# Designing a minibinder against molybdopterin adenylyltransferase

The target is molybdopterin adenylyltransferase.

Target sequence: MNVLRIGLVSVSDRASSGVYQDKGIPELESWLSSALTTPFEVETRLVPDEQPMIEQTLCELVDERGCHLVLTTGGTGPARRDVTPDATLAVADREMPGFGEQMRQISLRFVPTAILSRQVGVLRKQALIINLPGQPKSIKETLEGLKDADGKVIVAGIFASVPYCIQLLEGPYIETNVDVVAAFRPKNAVREIKD

Starting binder sequence: GFFDQFKDSSRDKQFMVIAFFAMRSIYKGDRELLDELLEFVKERVKGDDEKYEKIKKYLEEQYEKYKGEPYIEGAEKLQREIFKKIEEIFNE

In silico complex, binder last:
């Protein structure tokens, strides 16, 4: 459990059938490389919009692959085939409502239809699982939050809370590039960095 | 088993399922999963032994080439290529 392991799941019939090249996973990989200073390993999965296959994938990444964090894209709207939150809740030990609430708060600054998003955050065993928006450009805003022209945070992104959440689950201590996103911890949870 | 839920699905869905579980068998090195998947394929070609043998050969070649790799660079591309190949053979 010393190496940070991150699962990236793209849920898309179109990407799975080759009609569309998935852009969600590459965007997430790029963002993680810029945002984290802690070494990490990534596992990716491309999954059709089928609830039982999404459930199996989430369980595999958490239970068999030992992921501490799983990020999904796609399938979070209100349509019949949008089943990612349903699959996520089905495998959850416990829901973390604040993640979904904050993601909608961020999105509502841009579009009123953000209330249609069914995104959730949950805990399963040692892992935090979060459904992200399907649009690649929205991923950065959701994770980092919103900054003014001087780079000052106006609205906190959800990734400000992810390192401490994983620490509370007894996972790796995650350090971030503060120019991208600053991880928040209470003073007593901050560790001394040694070389 | 698990694949029975897809037996009446659209052809595109069945191809997605085949490609997905081919990749899972590959990166886990799980020959038993591959054999179960091949039984599903056999049922889908409805007695067309030539199509079955082409698909079996193709999937076994991908399995042997990549099996047991916990991370495959370009895995999403390989999964799409498997989808396209399965689709091609079914539509011959």
């Amino acid at each position: 459990m010393n190496v940070l392991r991150i699962g990236l799941v793209s849920v898309s019939d179109r990407a799975s059938s080759g009609v569309y090249q998935d852009k969600g996973i590459p965007e997430l990989e790029s963002w993680l490389s810029s945002a984290l200073t802690t070494p990490f390993e990534v596992e990716t999965r491309l999954v059709p919009d089928e609830q039982p296959m999404i459930e199996q994938t989430l369980c595999e990444l958490v239970d068999e692959r030992g992921c501490h964090l799983v990020l999904t894209t796609g399938g979070t709207g209100p349509a019949r085939r949008d089943v990612t939150p349903d699959a996520t809740l089905a495998v959850a030990d416990r829901e973390m409502p604040g993640f979904g609430e904050q993601m909608r708060q961020i999105s509502l600054r841009f579009v009123p239809t953000a209330i249609l998003s069914r995104q959730v955050g949950v805990l399963r065993k040692q892992a935090l699982i979060i459904n992200l928006p399907g649009q690649p450009k929205s991923i950065k805003e959701t994770l980092e939050g919103l900054k003014d022209a001087d780079g000052k945070v106006i609205v906190a992104g959800i990734f400000a809370s992810v390192p401490y959440c994983i620490q509370l689950l007894e996972g790796p201590y995650i350090e971030t590039n503060v120019d991208v996103v600053a991880a928040f911890r209470p003073k007593n949870a901050v560790r001394e960095i040694k070389d | 088993g698990f694949f029975d839920q897809f037996k009446d699905s659209s052809r595109d869905k069945q191809f997605m399922v085949i490609a997905f579980f081919a990749m899972r068998s590959i990166y886990k090195g799980d020959r038993e999963l591959l054999d179960e998947l091949l039984e599903f394929v056999k049922e889908r070609v409805k007695g067309d032994d030539e199509k079955y043998e082409k698909i079996k050969k193709y999937l076994e070649e991908q399995y042997e080439k990549y099996k047991g790799e916990p991370y495959i660079e370009g895995a999403e591309k390989l999964q799409r290529e498997i989808f396209k190949k399965i689709e091609e053979i079914f539509n011959e």

All structures and outcomes here are predictions from a structural model, plausible but unverified by measurement.

## The target's Glu50 and Met53

Round 1 changes the binder's serine 9 to lysine. Ser9 sits in a loop and has no lasting contact with the target. In the model, the variant behaves as a greatly improved binder. Lys9 forms a salt bridge with the target's Glu50, and the binder's Gln5 settles against Pro52, although a few contacts elsewhere lapse. The likely reason is that a long, positive side chain reaches an acid that serine cannot. This design becomes the template, meaning the best so far, on which further changes are made.

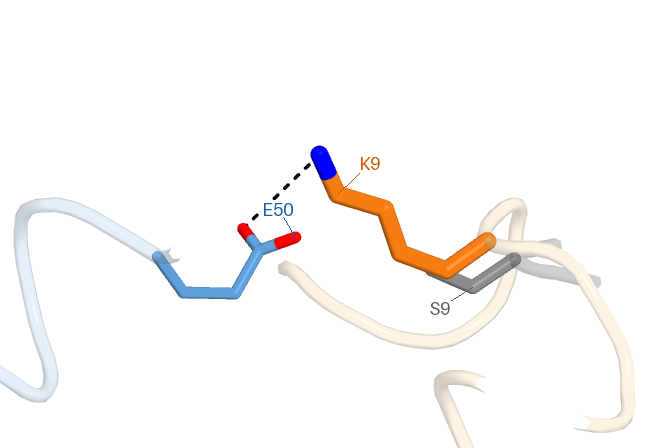
Serine 9 to lysine beside the target's Glu50, with the old side chain in gray, the new one in orange and target residues in blue. Dashes in these pictures mark polar contacts in a single prediction; the text goes by what most predictions agree on, which may be fewer bonds.

Round 2 changes phenylalanine 2 to serine, methionine 16 to asparagine, valine 17 to phenylalanine and phenylalanine 20 to aspartate. In helix 1, Phe2 lies against the target's Gln56. In helix 2, Met16 touches Asp13, Ser16 and Pro48, Val17 touches Met53, and Phe20 covers Val47, Pro48 and Met53. The variant is expected to bind far more weakly than the template. The model cannot place it reliably, so there are no new contacts to read. Putting polar groups, especially a carboxylate, against a greasy patch is a plausible cause, but no single change can be blamed. All four are dropped.

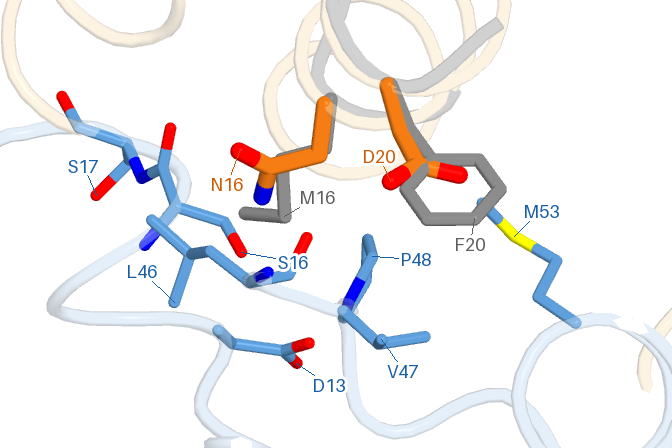
Phenylalanine 20 to aspartate and methionine 16 to asparagine, laid onto the earlier design's pose near the target's Asp13, Ser16, Val47, Pro48 and Met53.

Round 3 changes phenylalanine 21 to valine in helix 2, where the ring rests on the target's Met53. With valine in place, predicted binding is weaker than for the template. Val21 makes no steady contact, while the binder's Phe2 picks up Met53 and its Lys84 hydrogen bonds to the backbone of Ser17. Valine may be a poor fit partly because its branched side chain is unfavorable in helices, but the contacts alone don't establish the cause. Phe21 stays.

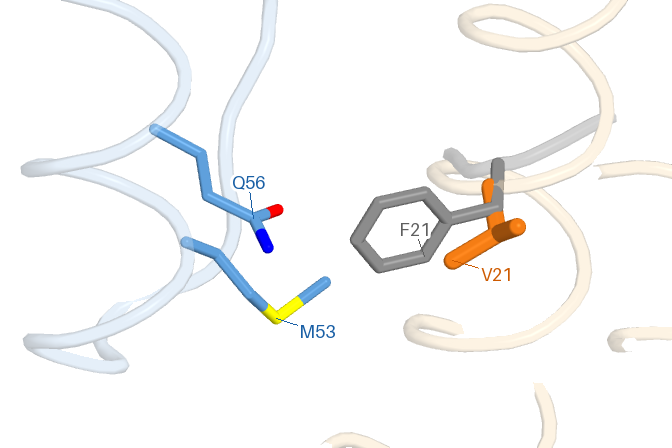
Phenylalanine 21 to valine, with the target's Met53 and Gln56.

## Helix 5 along the target's Ser17 and Leu46

Round 4 changes glutamate 76 to isoleucine. The binder's Glu76 sits close to another negative charge, the target's Asp22. This change is likely an improvement. Ile76 nestles against Arg45 and Leu46 on a target strand, and the binder's Arg80 shifts from Gly18 to Leu46. The swap probably helps both by removing repulsion and by covering nonpolar surface. Ile76 joins the template.

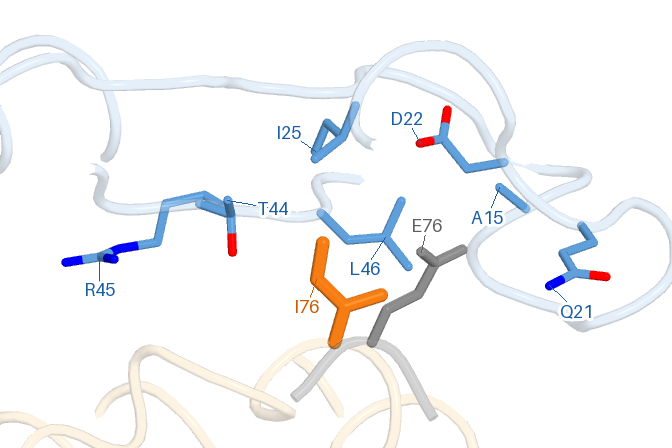
Glutamate 76 to isoleucine, with the target's Asp22, Arg45 and Leu46 among the surrounding residues.

Round 5 changes phenylalanine 83 to leucine. The ring of Phe83 lies against the target's Ser17. The predicted effect on binding is strongly unfavorable. Leu83 still reaches Ser17, and the binder's Met16 now does too, but other contacts disappear: Phe20 with the target's Val47, Tyr27 with Arg45, and Arg80 with Leu46. Such scattered losses suggest that a large, flat ring here helps seat the whole binder. The template keeps Phe83.

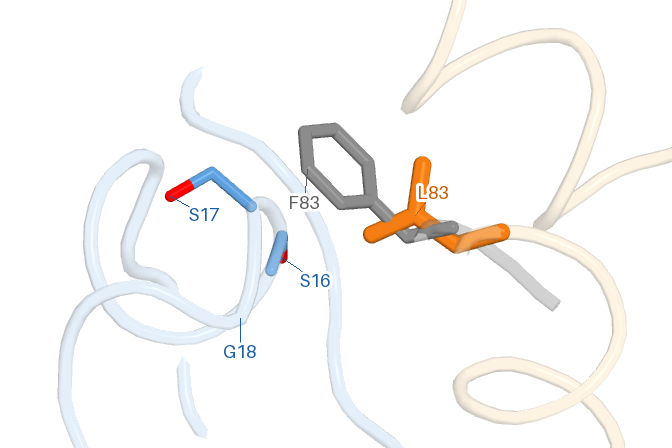
Phenylalanine 83 to leucine, next to the target's Ser16, Ser17 and Gly18.

Round 6 changes the same phenylalanine 83, on the target's Ser17, to tyrosine. The modelled variant behaves as a binder equivalent to the template. Tyr83 holds the Ser17 contact, and the binder's Tyr71 comes to rest on Glu43. This fits the idea that the ring is what matters, with the hydroxyl simply tolerated. The template is unchanged.

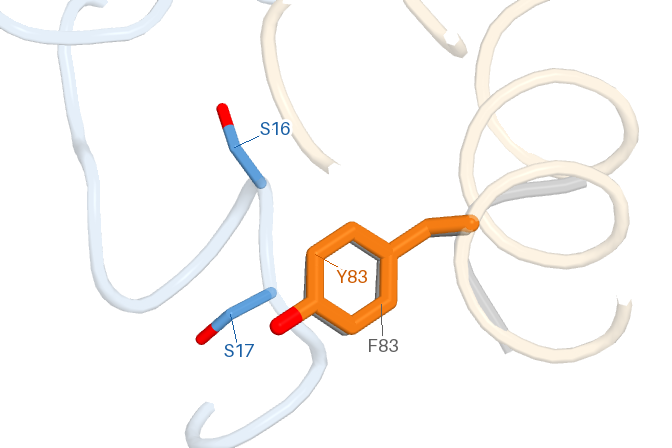
Phenylalanine 83 to tyrosine, next to the target's Ser16 and Ser17.

Round 7 changes arginine 80, which leans on the target's Leu46, to glutamine. The variant is predicted to bind on par with the template. Gln80 hydrogen bonds to the backbone of Ala15, while the binder's Gln79 takes up the contact with Leu46 and its Tyr71 hydrogen bonds to Arg5. It looks like an even trade, and the change is not kept.

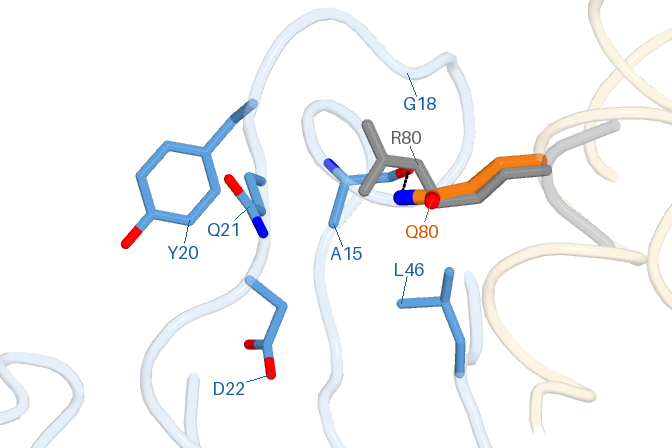
Arginine 80 to glutamine, with target residues including Ala15, Gly18 and Leu46.

## Position 21 in helix 2 and position 80 in helix 5

Round 8 changes phenylalanine 21, the ring on the target's Met53, to leucine. With leucine there, binding is expected to be weaker than for the template. Leu21 still lies against Met53, so the contacts don't explain the drop. Merely keeping a hydrophobic residue on the methionine appears insufficient, and Phe21 remains.

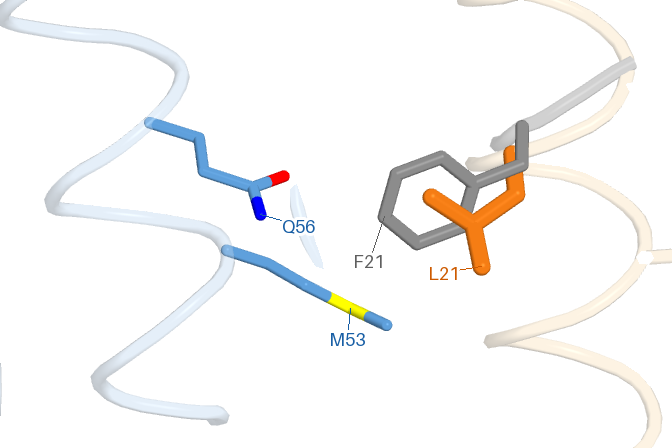
Phenylalanine 21 to leucine, with the target's Met53 and Gln56.

Round 9 changes arginine 80, again starting from its contact with the target's Leu46, to asparagine. This is likely a wash. The shorter Asn80 only grazes Ala15, Ser16, Gly18 and Leu46, and the binder's Gln79 again moves onto Leu46. That neighbor may make up for whatever is lost. The template keeps Arg80.

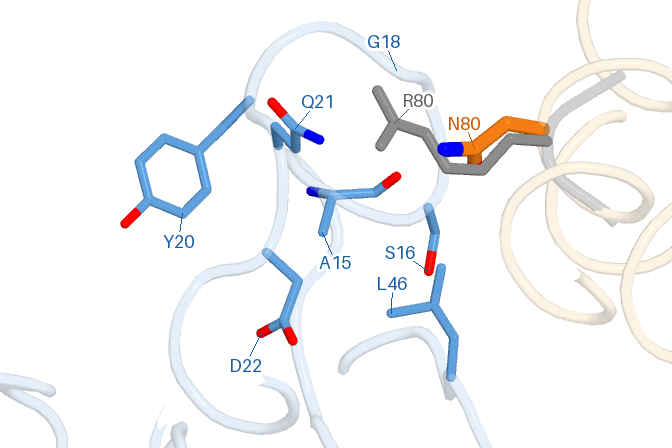
Arginine 80 to asparagine, near the target's Ala15, Ser16, Gly18 and Leu46.

Round 10 changes arginine 80 to lysine, another long cation in the spot beside the target's Leu46. The model predicts essentially no effect on binding. Lys80 touches Leu46 much as arginine does. Since glutamine and asparagine also serve, the position seems to need neither a positive charge nor a particular length. Lysine is not adopted.

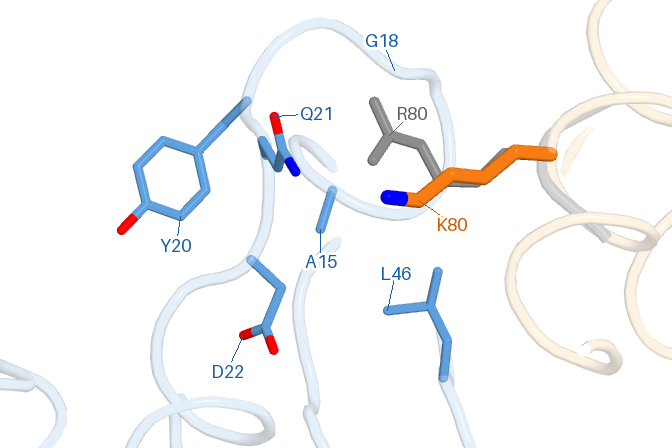
Arginine 80 to lysine, with Leu46 and nearby target residues.

## Across the binding face and its edges

Round 11 changes valine 17 to isoleucine, tyrosine 27 to arginine, arginine 80 to glutamine and phenylalanine 83 to tyrosine. The old residues touch the target's Met53, Arg45, Leu46 and Ser17, respectively. In the model, this variant behaves as an improved binder. Ile17 stays on Met53, Arg27 lies along Arg45 despite their like charges, Gln80 hydrogen bonds to the backbone of Ala15, and Tyr83 stays on Ser17. The binder's Gln79 gains contact with Leu46, while its Phe6 leaves Glu50.

The changes at 80 and 83 were each neutral alone, so the gain may come from 17, from 27 or from the combination. Isoleucine could cover Met53 more fully, but nothing isolates that effect. All four changes enter the template.

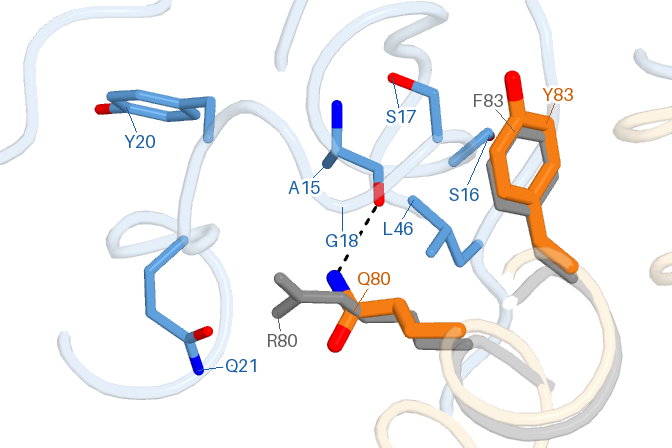
Arginine 80 to glutamine and phenylalanine 83 to tyrosine, with target residues including Ala15, Ser17 and Leu46.

Round 12 changes lysine 9 to tryptophan, phenylalanine 21 to leucine, arginine 24 to histidine and tyrosine 71 to lysine. In the current template, Lys9 pairs with the target's Glu50, Phe21 touches Met53, and Arg24 in helix 2 pairs with Glu60. Tyr71, in a loop, rests on Glu43 and hydrogen bonds to it and to Arg5, Glu41 and Arg65. The variant is predicted to show much weaker binding than the template.

Trp9 touches Glu50 but cannot form a salt bridge, Leu21 only brushes Met53, and His24 hydrogen bonds to Gln56. Lys71 pairs with Glu41 but brings positive charge near Arg5 and Arg65. The binder's Lys13 also loses its salt bridge to Asp13. Poorer charge matching probably contributes, and Leu21 was a setback alone, but the blame can't be apportioned. None of these is kept.

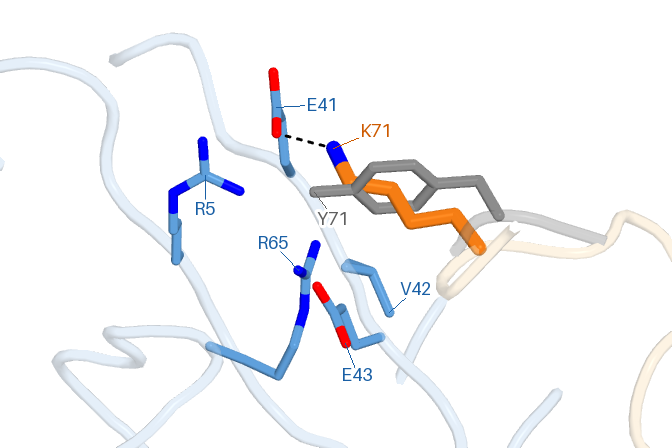
Tyrosine 71 to lysine, with the target's Arg5, Glu41, Glu43 and Arg65.

Round 13 changes glutamate 92 to glutamine at the binder's C-terminus, which makes no regular contact with the target. With glutamine in place, predicted binding is about the same as for the template. Gln92 doesn't engage the target either, so the charge is probably too remote to matter. Glu92 stays.

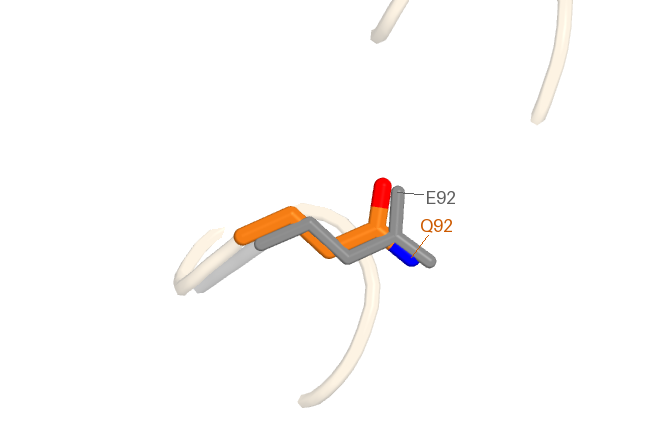
Glutamate 92 to glutamine, with no target residue close enough to draw.

## Helix 2 and its surroundings

Round 14 changes arginine 24, the salt-bridge partner of the target's Glu60, to threonine. The change likely makes little difference. Thr24 just skims Gln56, but the binder's Arg27, about a helical turn away, now pairs with Glu60. The two arginines seem able to stand in for each other. The template retains Arg24.

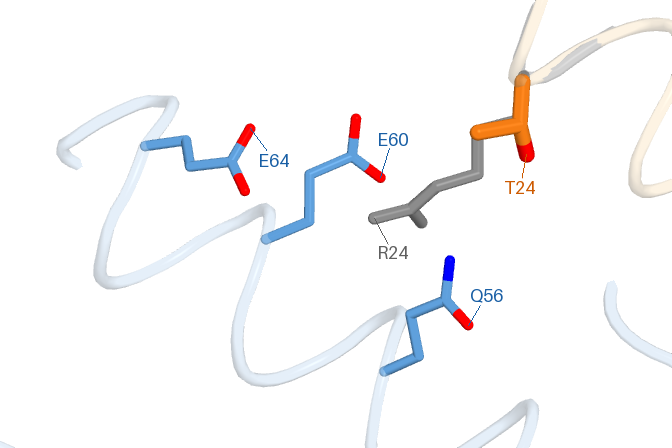
Arginine 24 to threonine, with the target's Gln56, Glu60 and Glu64.

Round 15 changes phenylalanine 2 to leucine, methionine 16 to tyrosine, isoleucine 17 to tyrosine and tyrosine 71 to histidine. Phe2 touches the target's Gln56, Met16 sits among Asp13, Ser16 and Pro48, Ile17 touches Met53, and Tyr71 bonds to Arg5, Glu41, Glu43 and Arg65. For binding, the prediction is very unfavorable.

Tyr16 adds a hydrogen bond to the backbone of Asp13, and Tyr17 adds one to Glu50. However, the binder's Lys9 loses Glu50, and its Lys13 loses the salt bridge to Asp13. Leu2 falls out of contact, and His71 still rests on Glu43 but lacks the hydrogen bonds. The bulky tyrosines may crowd out the lysines, though the losses at 2 and 71 could matter as much. The set is discarded.

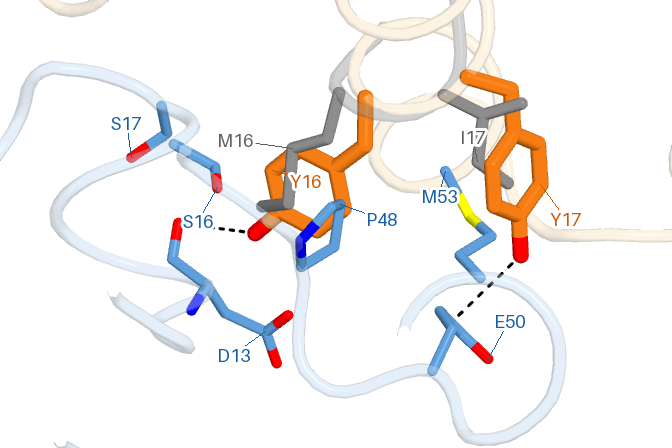
Methionine 16 to tyrosine and isoleucine 17 to tyrosine, with target residues including Asp13, Pro48, Glu50 and Met53.

Round 16 changes phenylalanine 21, still resting on the target's Met53, to asparagine. The variant is predicted to behave much like the template. Asn21 hardly reaches Met53, the binder's Phe6 gains contact with Pro52, and Arg27 replaces Arg24 on Glu60. The contacts don't explain why asparagine is tolerated when valine and leucine were not. Those two were tested singly on earlier templates, so context may matter, and the ring cannot be called essential. The template keeps Phe21.

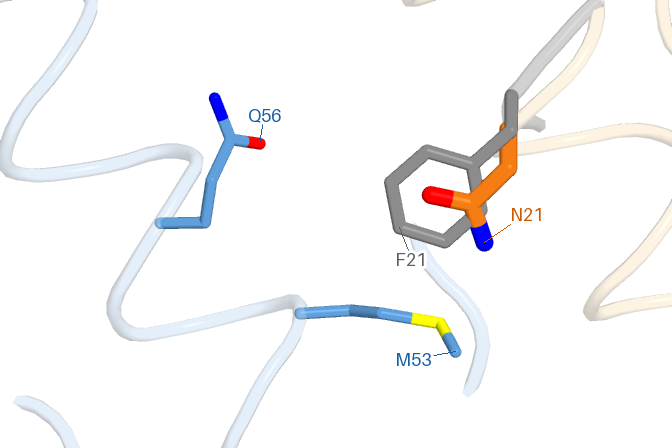
Asparagine replacing phenylalanine 21, with the target's Met53 and Gln56.

## Position 77 in helix 5

Round 17 changes lysine 77, which has no persistent target contact, to glutamate. The variant is expected to bind about as well as the template. Glu77 also stays clear of the target, which probably explains why even a charge reversal goes unnoticed. The change is not kept.

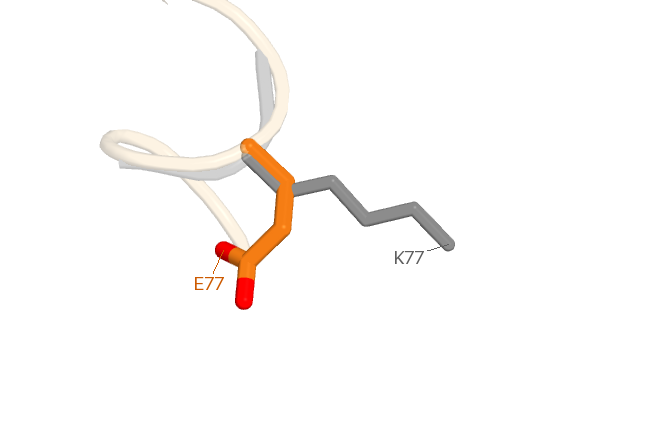
Lysine 77 to glutamate, with no target residue close enough to draw.

## What the target wants from a binder

The best design overall comes from round 11 and carries Lys9, Ile17, Arg27, Ile76, Gln80 and Tyr83. Its interface is modelled with confidence, and it is predicted to bind far better than the starting design.

Final binder sequence: GFFDQFKDKSRDKQFMIIAFFAMRSIRKGDRELLDELLEFVKERVKGDDEKYEKIKKYLEEQYEKYKGEPYIEGAIKLQQEIYKKIEEIFNE

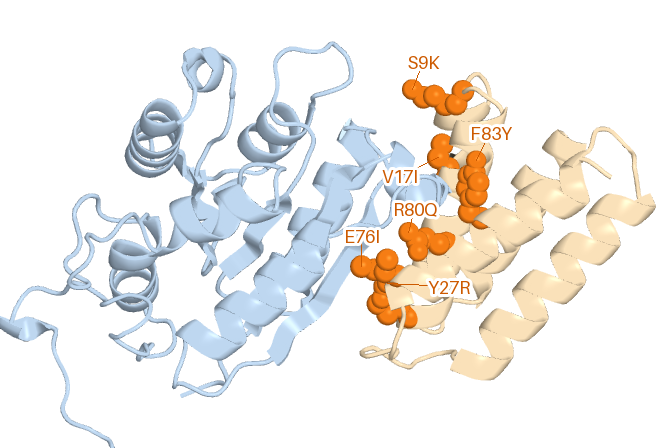
The final complex, with the target in pale blue, the binder in pale orange and the side chains that differ from the start as orange spheres.

The predictions favor a hydrophobic center, with the binder's Met16, Ile17 and Phe20 covering the patch formed by the target's Val47, Pro48 and Met53. Beside it, they favor positive side chains at binder positions 9 and 13, facing Glu50 and Asp13. In helix 5, they favor a nonpolar residue at 76 against Leu46 and an aromatic ring at 83 against Ser17.

At the edges, the best model has the binder's Arg24 and Lys28 paired with the target's Glu60 and Glu64, and Tyr71 bonded into the mixed charges around Glu43. The case for Tyr71, as for the central residues, rests on the model's contacts and on grouped changes. Binder positions 77, 80 and 92 tolerate the substitutions tried, as does 24 with Arg27 nearby.

The predictions argue against an acid at binder position 76, leucine at 83, and valine or leucine at 21. Less certainly, they also disfavor polar replacements in the hydrophobic center and bulky residues that displace the binder's lysines from the target's Glu50 and Asp13.